# Editing a helical minibinder against a Pirellulaceae protein

The surface covered by the binder was a stretch of β-strands, with exposed valines and a phenylalanine among polar side chains, bordered by loops. It belonged to a carboxypeptidase regulatory-like domain-containing protein from Pirellulaceae.

Target sequence, possibly a single domain of that protein: MRIKALLGLTILTLLIGCGSGETKGLVTGQVQLDGTPVEMGQIFFEPLDGDSPVGVGVIDHGSFRIDCIPGSYKVVITGTRKIPGAPPISNIPGEEIEARESIIPKKYNRETTLQQEVVAGKQTIDFSLKK

Starting binder, 66 residues in three helices: SEEELLDAFAKFDEEDDEMLSRFKKAFRRNRRKGALNKFSAKQFLKAYQQLSQQYLQKILRKRRKQ

Predicted structure:
Amino acid sequence: MRIKALLGLTILTLLIGCGSGETKGLVTGQVQLDGTPVEMGQIFFEPLDGDSPVGVGVIDHGSFRIDCIPGSYKVVITGTRKIPGAPPISNIPGEEIEARESIIPKKYNRETTLQQEVVAGKQTIDFSLKK
Amino acid sequence: SEEELLDAFAKFDEEDDEMLSRFKKAFRRNRRKGALNKFSAKQFLKAYQQLSQQYLQKILRKRRKQ
């Protein structure tokens, strides 16, 4: 039932939307960890067939966008959050970087088994991750 | 520039950080397939900058513990 609803929405979007590429999947969505939006991170759609380019996006306050060729993908997700109260890190004045800690478990990146099918056109795909 | 950053990045192969290594492999693959300007070039550059900063932060923390 949910799959049919998603497919219906995707088809309707393709028929109505302007600017959707026929040969591109236009993926947007949200990434959460235990219900909390991932503040900053990276998401890769690595093709399972080996012919397509890798889809690459950044996660910004939970939101991401990836353009890729339709197909089957392994999904790699990483993310960080600001360490509360930690001073900036750097040896170079004026080039300090905000102290951040990694928050996404290895099962979603180094050891990922996440898979995602991408179809042509605009689609919304959300990732609700658990520690 | 964006193009200069991507070219400079292609010269580094750092094996110590798995996610940066994974990104470098994605960069080389997409360049080989002629896709760097076709799919999300801005997202690619942003991801590189973020991953590089995280790697740098990891190195600096190791030095502080010494």

Every structure and binding outcome described here was predicted by computation, not measured.

Binder helix 2 lay across target F44, V54 and V76. Helix 3 ran past target V56, V58 and Q42 toward the loop residues I89 and I97. Each design carried one edit to the parent, meaning the best design up to that point.

## Q57W

The Q57W design was expected to bind about as well as the parent. In helix 3, glutamine had rested against target I89, I97 and A99 and hydrogen-bonded to the backbone of E98 and R100. Tryptophan gave up those bonds but kept the packing, suggesting that nonpolar contact could suffice here. The edit was not kept.

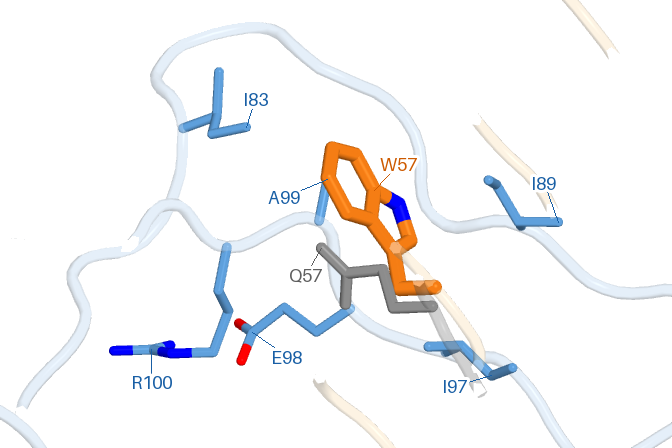
Q57W near target I89, I97 and A99, with the old side chain gray, the new one orange and target residues blue. Here and below, any dashes link polar atoms that lie close in one sampled model; only those that persist from model to model count as bonds in the text.

## A47D

For A47D, the predicted verdict on binding was strongly unfavorable. This helix 3 alanine had only grazed target Q42, V56 and V58, and with aspartate the binder could not be placed reliably. Burying a carboxylate beside valines would probably strip it of water without supplying a countercharge. The edit was dropped.

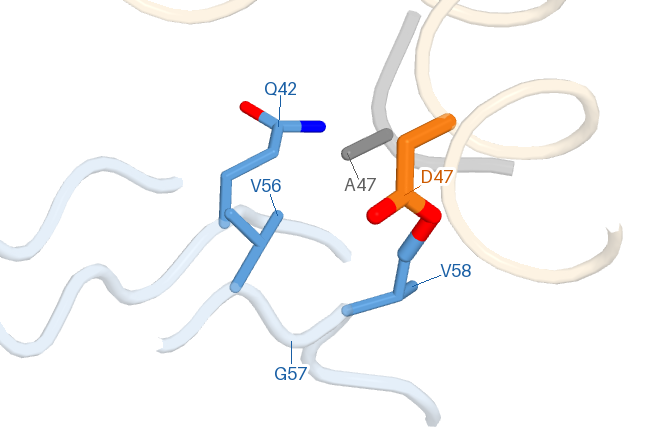
A47D with target Q42, V56, G57 and V58.

## Q57K

With Q57K in place, the binder was predicted to underperform the parent. Lysine still reached target I89 and the R100 backbone, but lost the packing against I97 and A99 and the bond to E98. Binder R61 also lost its bond to target R100. Since tryptophan had managed without hydrogen bonds, the reduced packing seemed the likelier cause. Glutamine stayed.

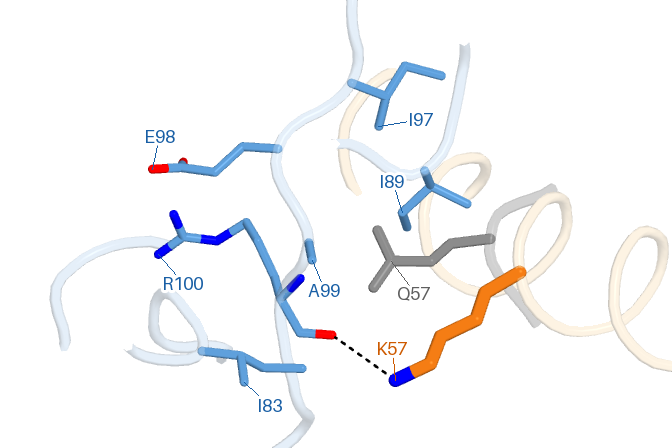
Q57K with target I89, I97, A99 and R100.

## R22G

The R22G design was modelled as binding about as tightly as the parent. Arginine in helix 2 had covered target F44 and V76 and formed a salt bridge with E46, whereas glycine merely brushed F44. Binder M19 lost its packing too. Binder K25 took over the salt bridge, along with the proximity to positively charged target K74, which may have partly compensated. The parent was retained.

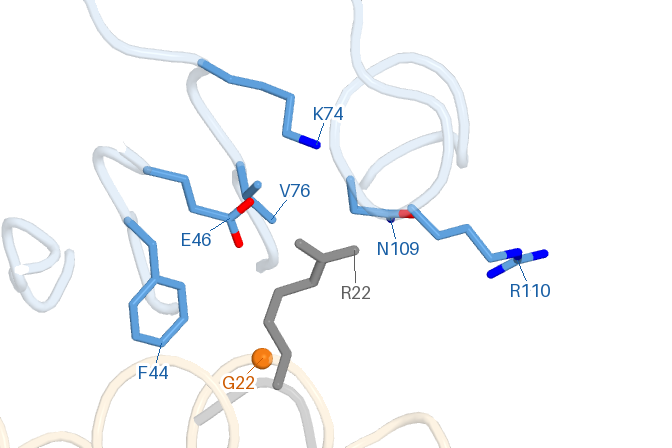
R22G with target F44, E46, K74 and V76.

## A47L

The computed verdict on A47L was favorable for binding. Where alanine had scarcely reached, leucine packed against target Q42, V56 and V58. Its larger nonpolar side chain plausibly filled a gap over the valines, a reading that also fitted the result with aspartate. Among other shifts, binder Q54 gained a hydrogen bond to target Q42, and binder F23 left target F44. This design became the parent.

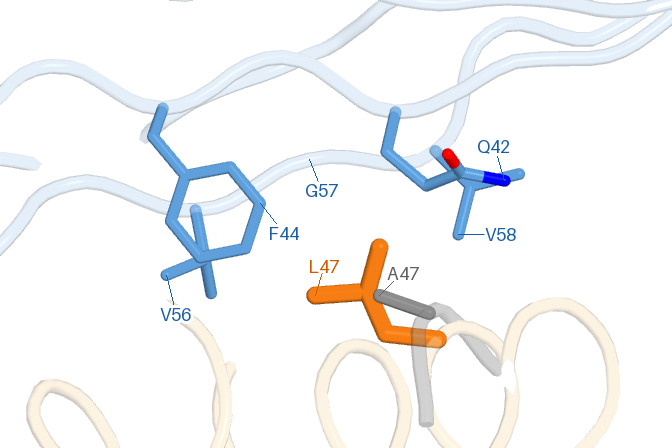
A47L with target Q42, F44, V56 and V58.

## L51F

Carrying L51F, the binder was expected to bind less tightly than its new parent. Leucine, a helical turn beyond binder L47, had rested on target Q42. Phenylalanine kept that contact and added target F44, which binder F23 also regained. These gains did not explain the decline, although the rigid ring may have fitted awkwardly. Leucine stayed.

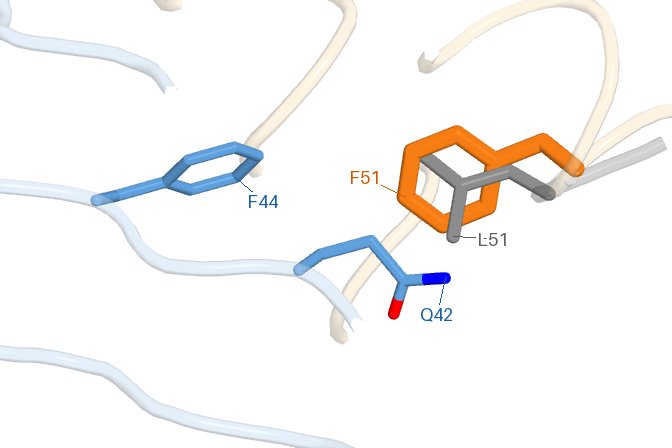
L51F with target Q42 and F44.

## K25R

The K25R design was predicted to bind more tightly than the parent. Neither lysine nor arginine made a lasting target contact from this helix 2 position, and the charge was unchanged. Far away, binder R61 gained packing against target I89, but the contacts offered no clear explanation. The edit was carried forward alongside A47L.

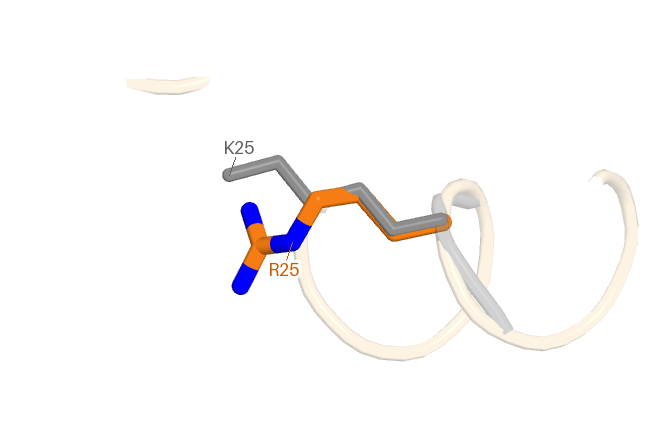
K25R, with no target residue near enough to draw.

## F39Y

For F39Y, the modelled effect on binding was neutral. Both rings, near the start of helix 3, lay against target R65 and D67, and tyrosine added a hydrogen bond to the R65 backbone. Such a bond may gain little when it replaces one to water. The edit was not adopted.

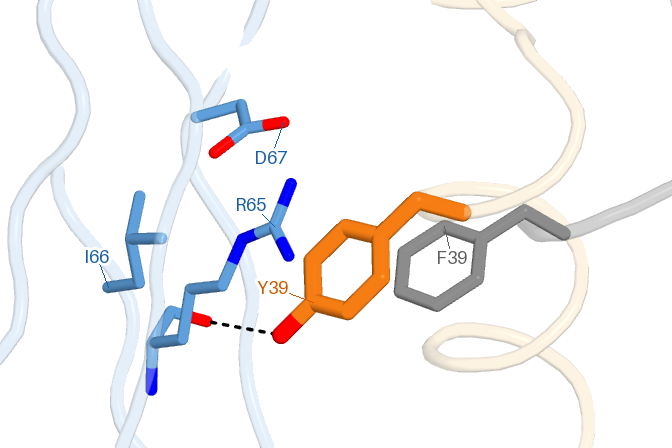
F39Y with target R65, I66 and D67.

## Q54E

With Q54E, the binder appeared to match the parent in predicted binding. Glutamate preserved this helix 3 position's hydrogen bond to target Q42 and added contact with T80. Both side chains can accept a hydrogen bond, which probably made them interchangeable here. Glutamine was retained.

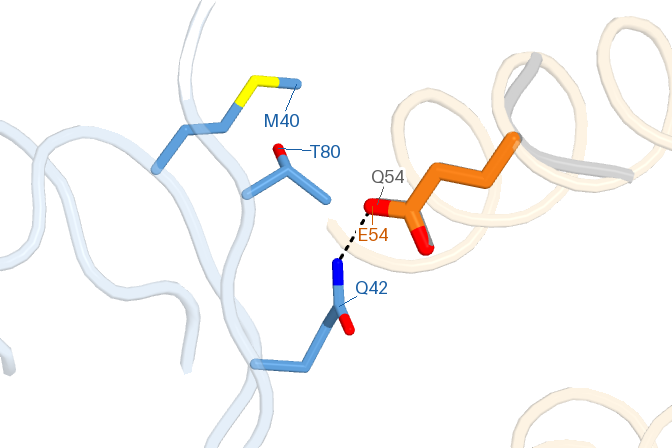
Q54E with target M40, Q42 and T80.

## E4Y

The E4Y design was expected to hold the target as well as the parent did. Glutamate in helix 1 had sat near the similarly charged target E95. Tyrosine removed that pairing without forming a stable contact, so the repulsion was probably minor. The parent stood.

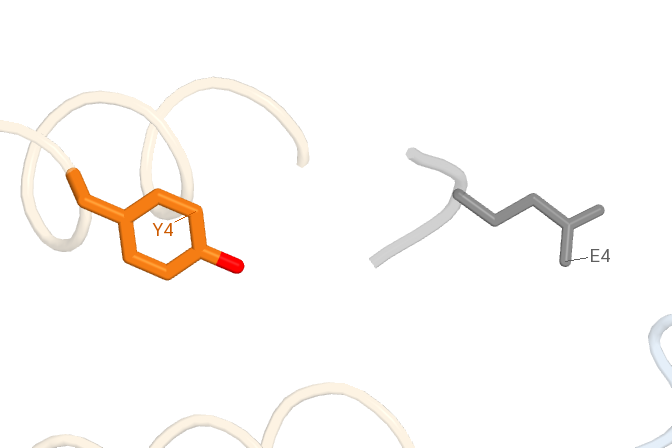
E4Y, with the old binder overlaid on the new pose and no target residue close enough to show.

## R63D

The predicted binding verdict on R63D was neutral. Near the end of helix 3, neither residue engaged the target consistently, which likely explained why even a charge reversal was tolerated. The edit was left behind.

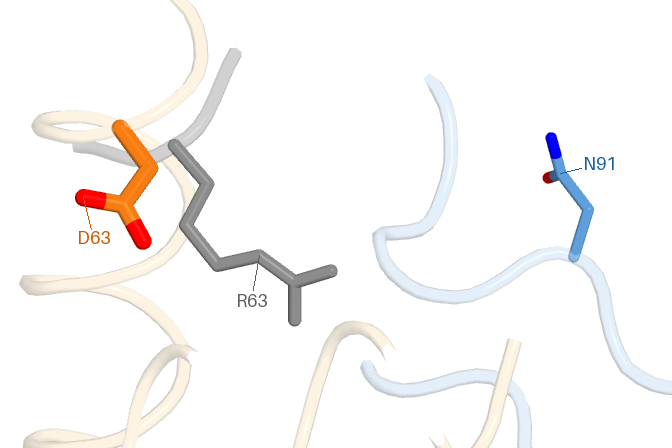
R63D with target N91.

## S1G

With S1G in place, computed binding was level with the parent's. The N-terminal serine had no persistent partner, and glycine only skimmed target I92, apparently too lightly to matter. Serine stayed.

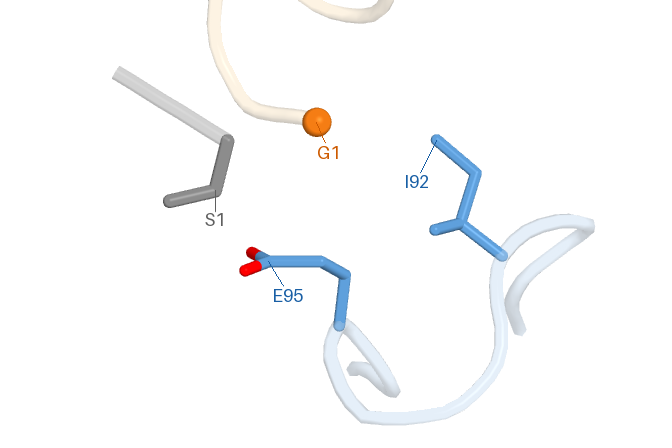
S1G with target I92 and E95, the old binder overlaid on the new pose.

## S1P

The S1P design was predicted to bind much like the parent. Proline, like serine, found no regular contact. As with S1G, binder Q57 lost its packing against target I97, suggesting that this contact alone was dispensable. The parent was unchanged.

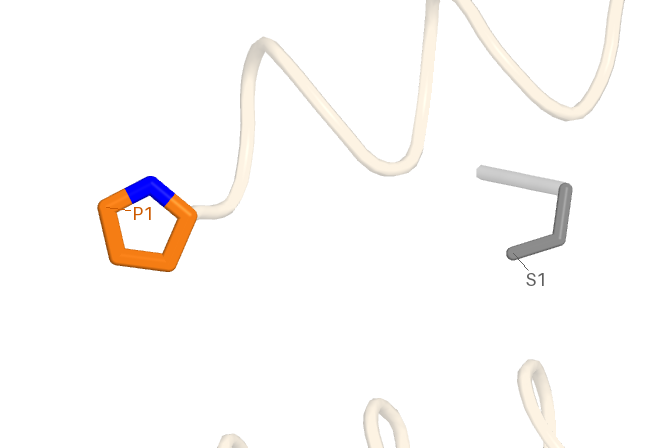
S1P, with the old binder superposed on the new pose and no target residue within drawing range.

## R61H

For R61H, the computed binding verdict was neutral. Arginine, late in helix 3, had touched target I89 and hydrogen-bonded to the R100 backbone. The shorter histidine held neither contact, implying that these peripheral interactions contributed little. Arginine was retained.

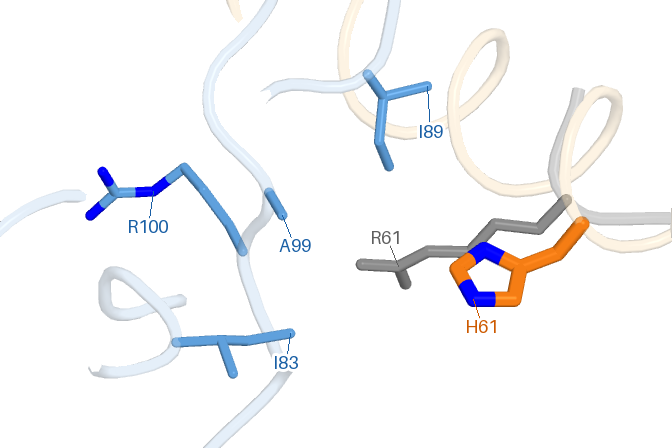
R61H with target I83, I89, A99 and R100.

## E18D

Bearing E18D, the binder was expected to match the parent. Glutamate in helix 2 had leaned on target R110 and hydrogen-bonded to its backbone. Aspartate, one methylene shorter, lost the bond but kept the packing and the negative charge, which may have been enough. The edit was not kept.

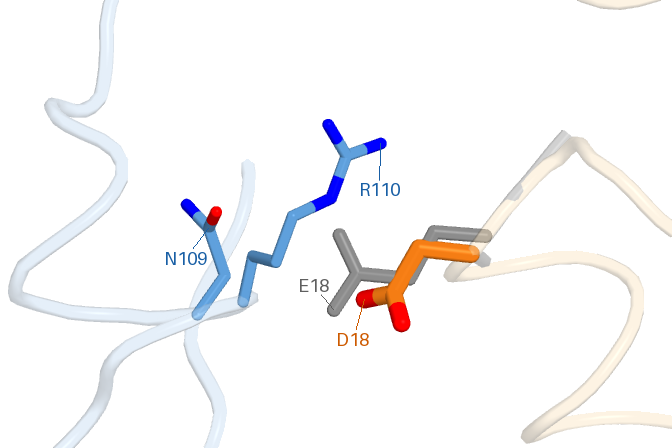
E18D with target N109 and R110.

## M19L

The M19L design was modelled as binding about equally to the parent. Methionine in helix 2 had spanned target F44, V76 and T78. Leucine lost V76 but still covered the others, probably preserving enough hydrophobic contact. Methionine stayed.

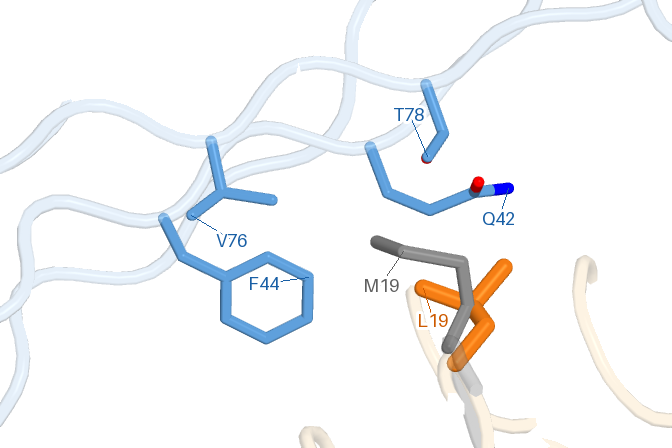
M19L with target F44, V76 and T78.

## The final design and what the target favored

The best design combined A47L and K25R. Its predicted binding was far better than that of the starting binder, and its interface was modelled with confidence.

Final sequence: SEEELLDAFAKFDEEDDEMLSRFKRAFRRNRRKGALNKFSAKQFLKLYQQLSQQYLQKILRKRRKQ

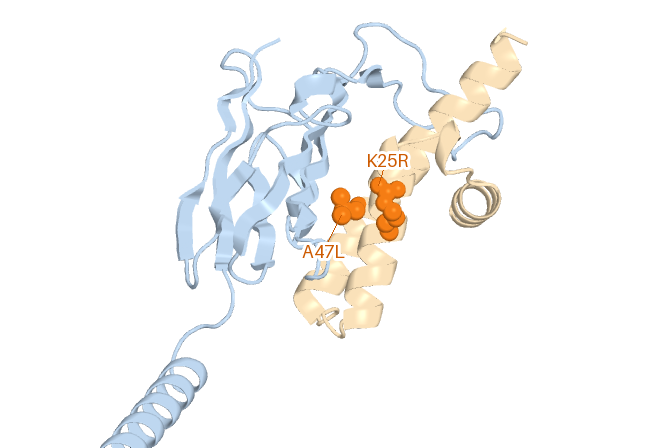
The final complex, with the target pale blue, the binder pale orange and the side chains from A47L and K25R as orange spheres.

The predictions favored a nonpolar side chain at binder position 47, with leucine large enough to reach target Q42, V56 and V58. They preferred leucine to phenylalanine at 51, and at 57 a residue able to lie across the target's nonpolar loop residues, as glutamine and tryptophan did. Arginine was favored over lysine at 25, for no evident structural reason.

Elsewhere in the binder, methionine or leucine at 19 served to cover target F44, and phenylalanine or tyrosine at 39 lay against target R65 and D67. Edits near the chain ends, and peripheral hydrogen bonds gained or lost, made little predicted difference. The choices to avoid, according to the predictions, were lysine at 57, phenylalanine at 51 and, above all, aspartate at 47 against the target's valines.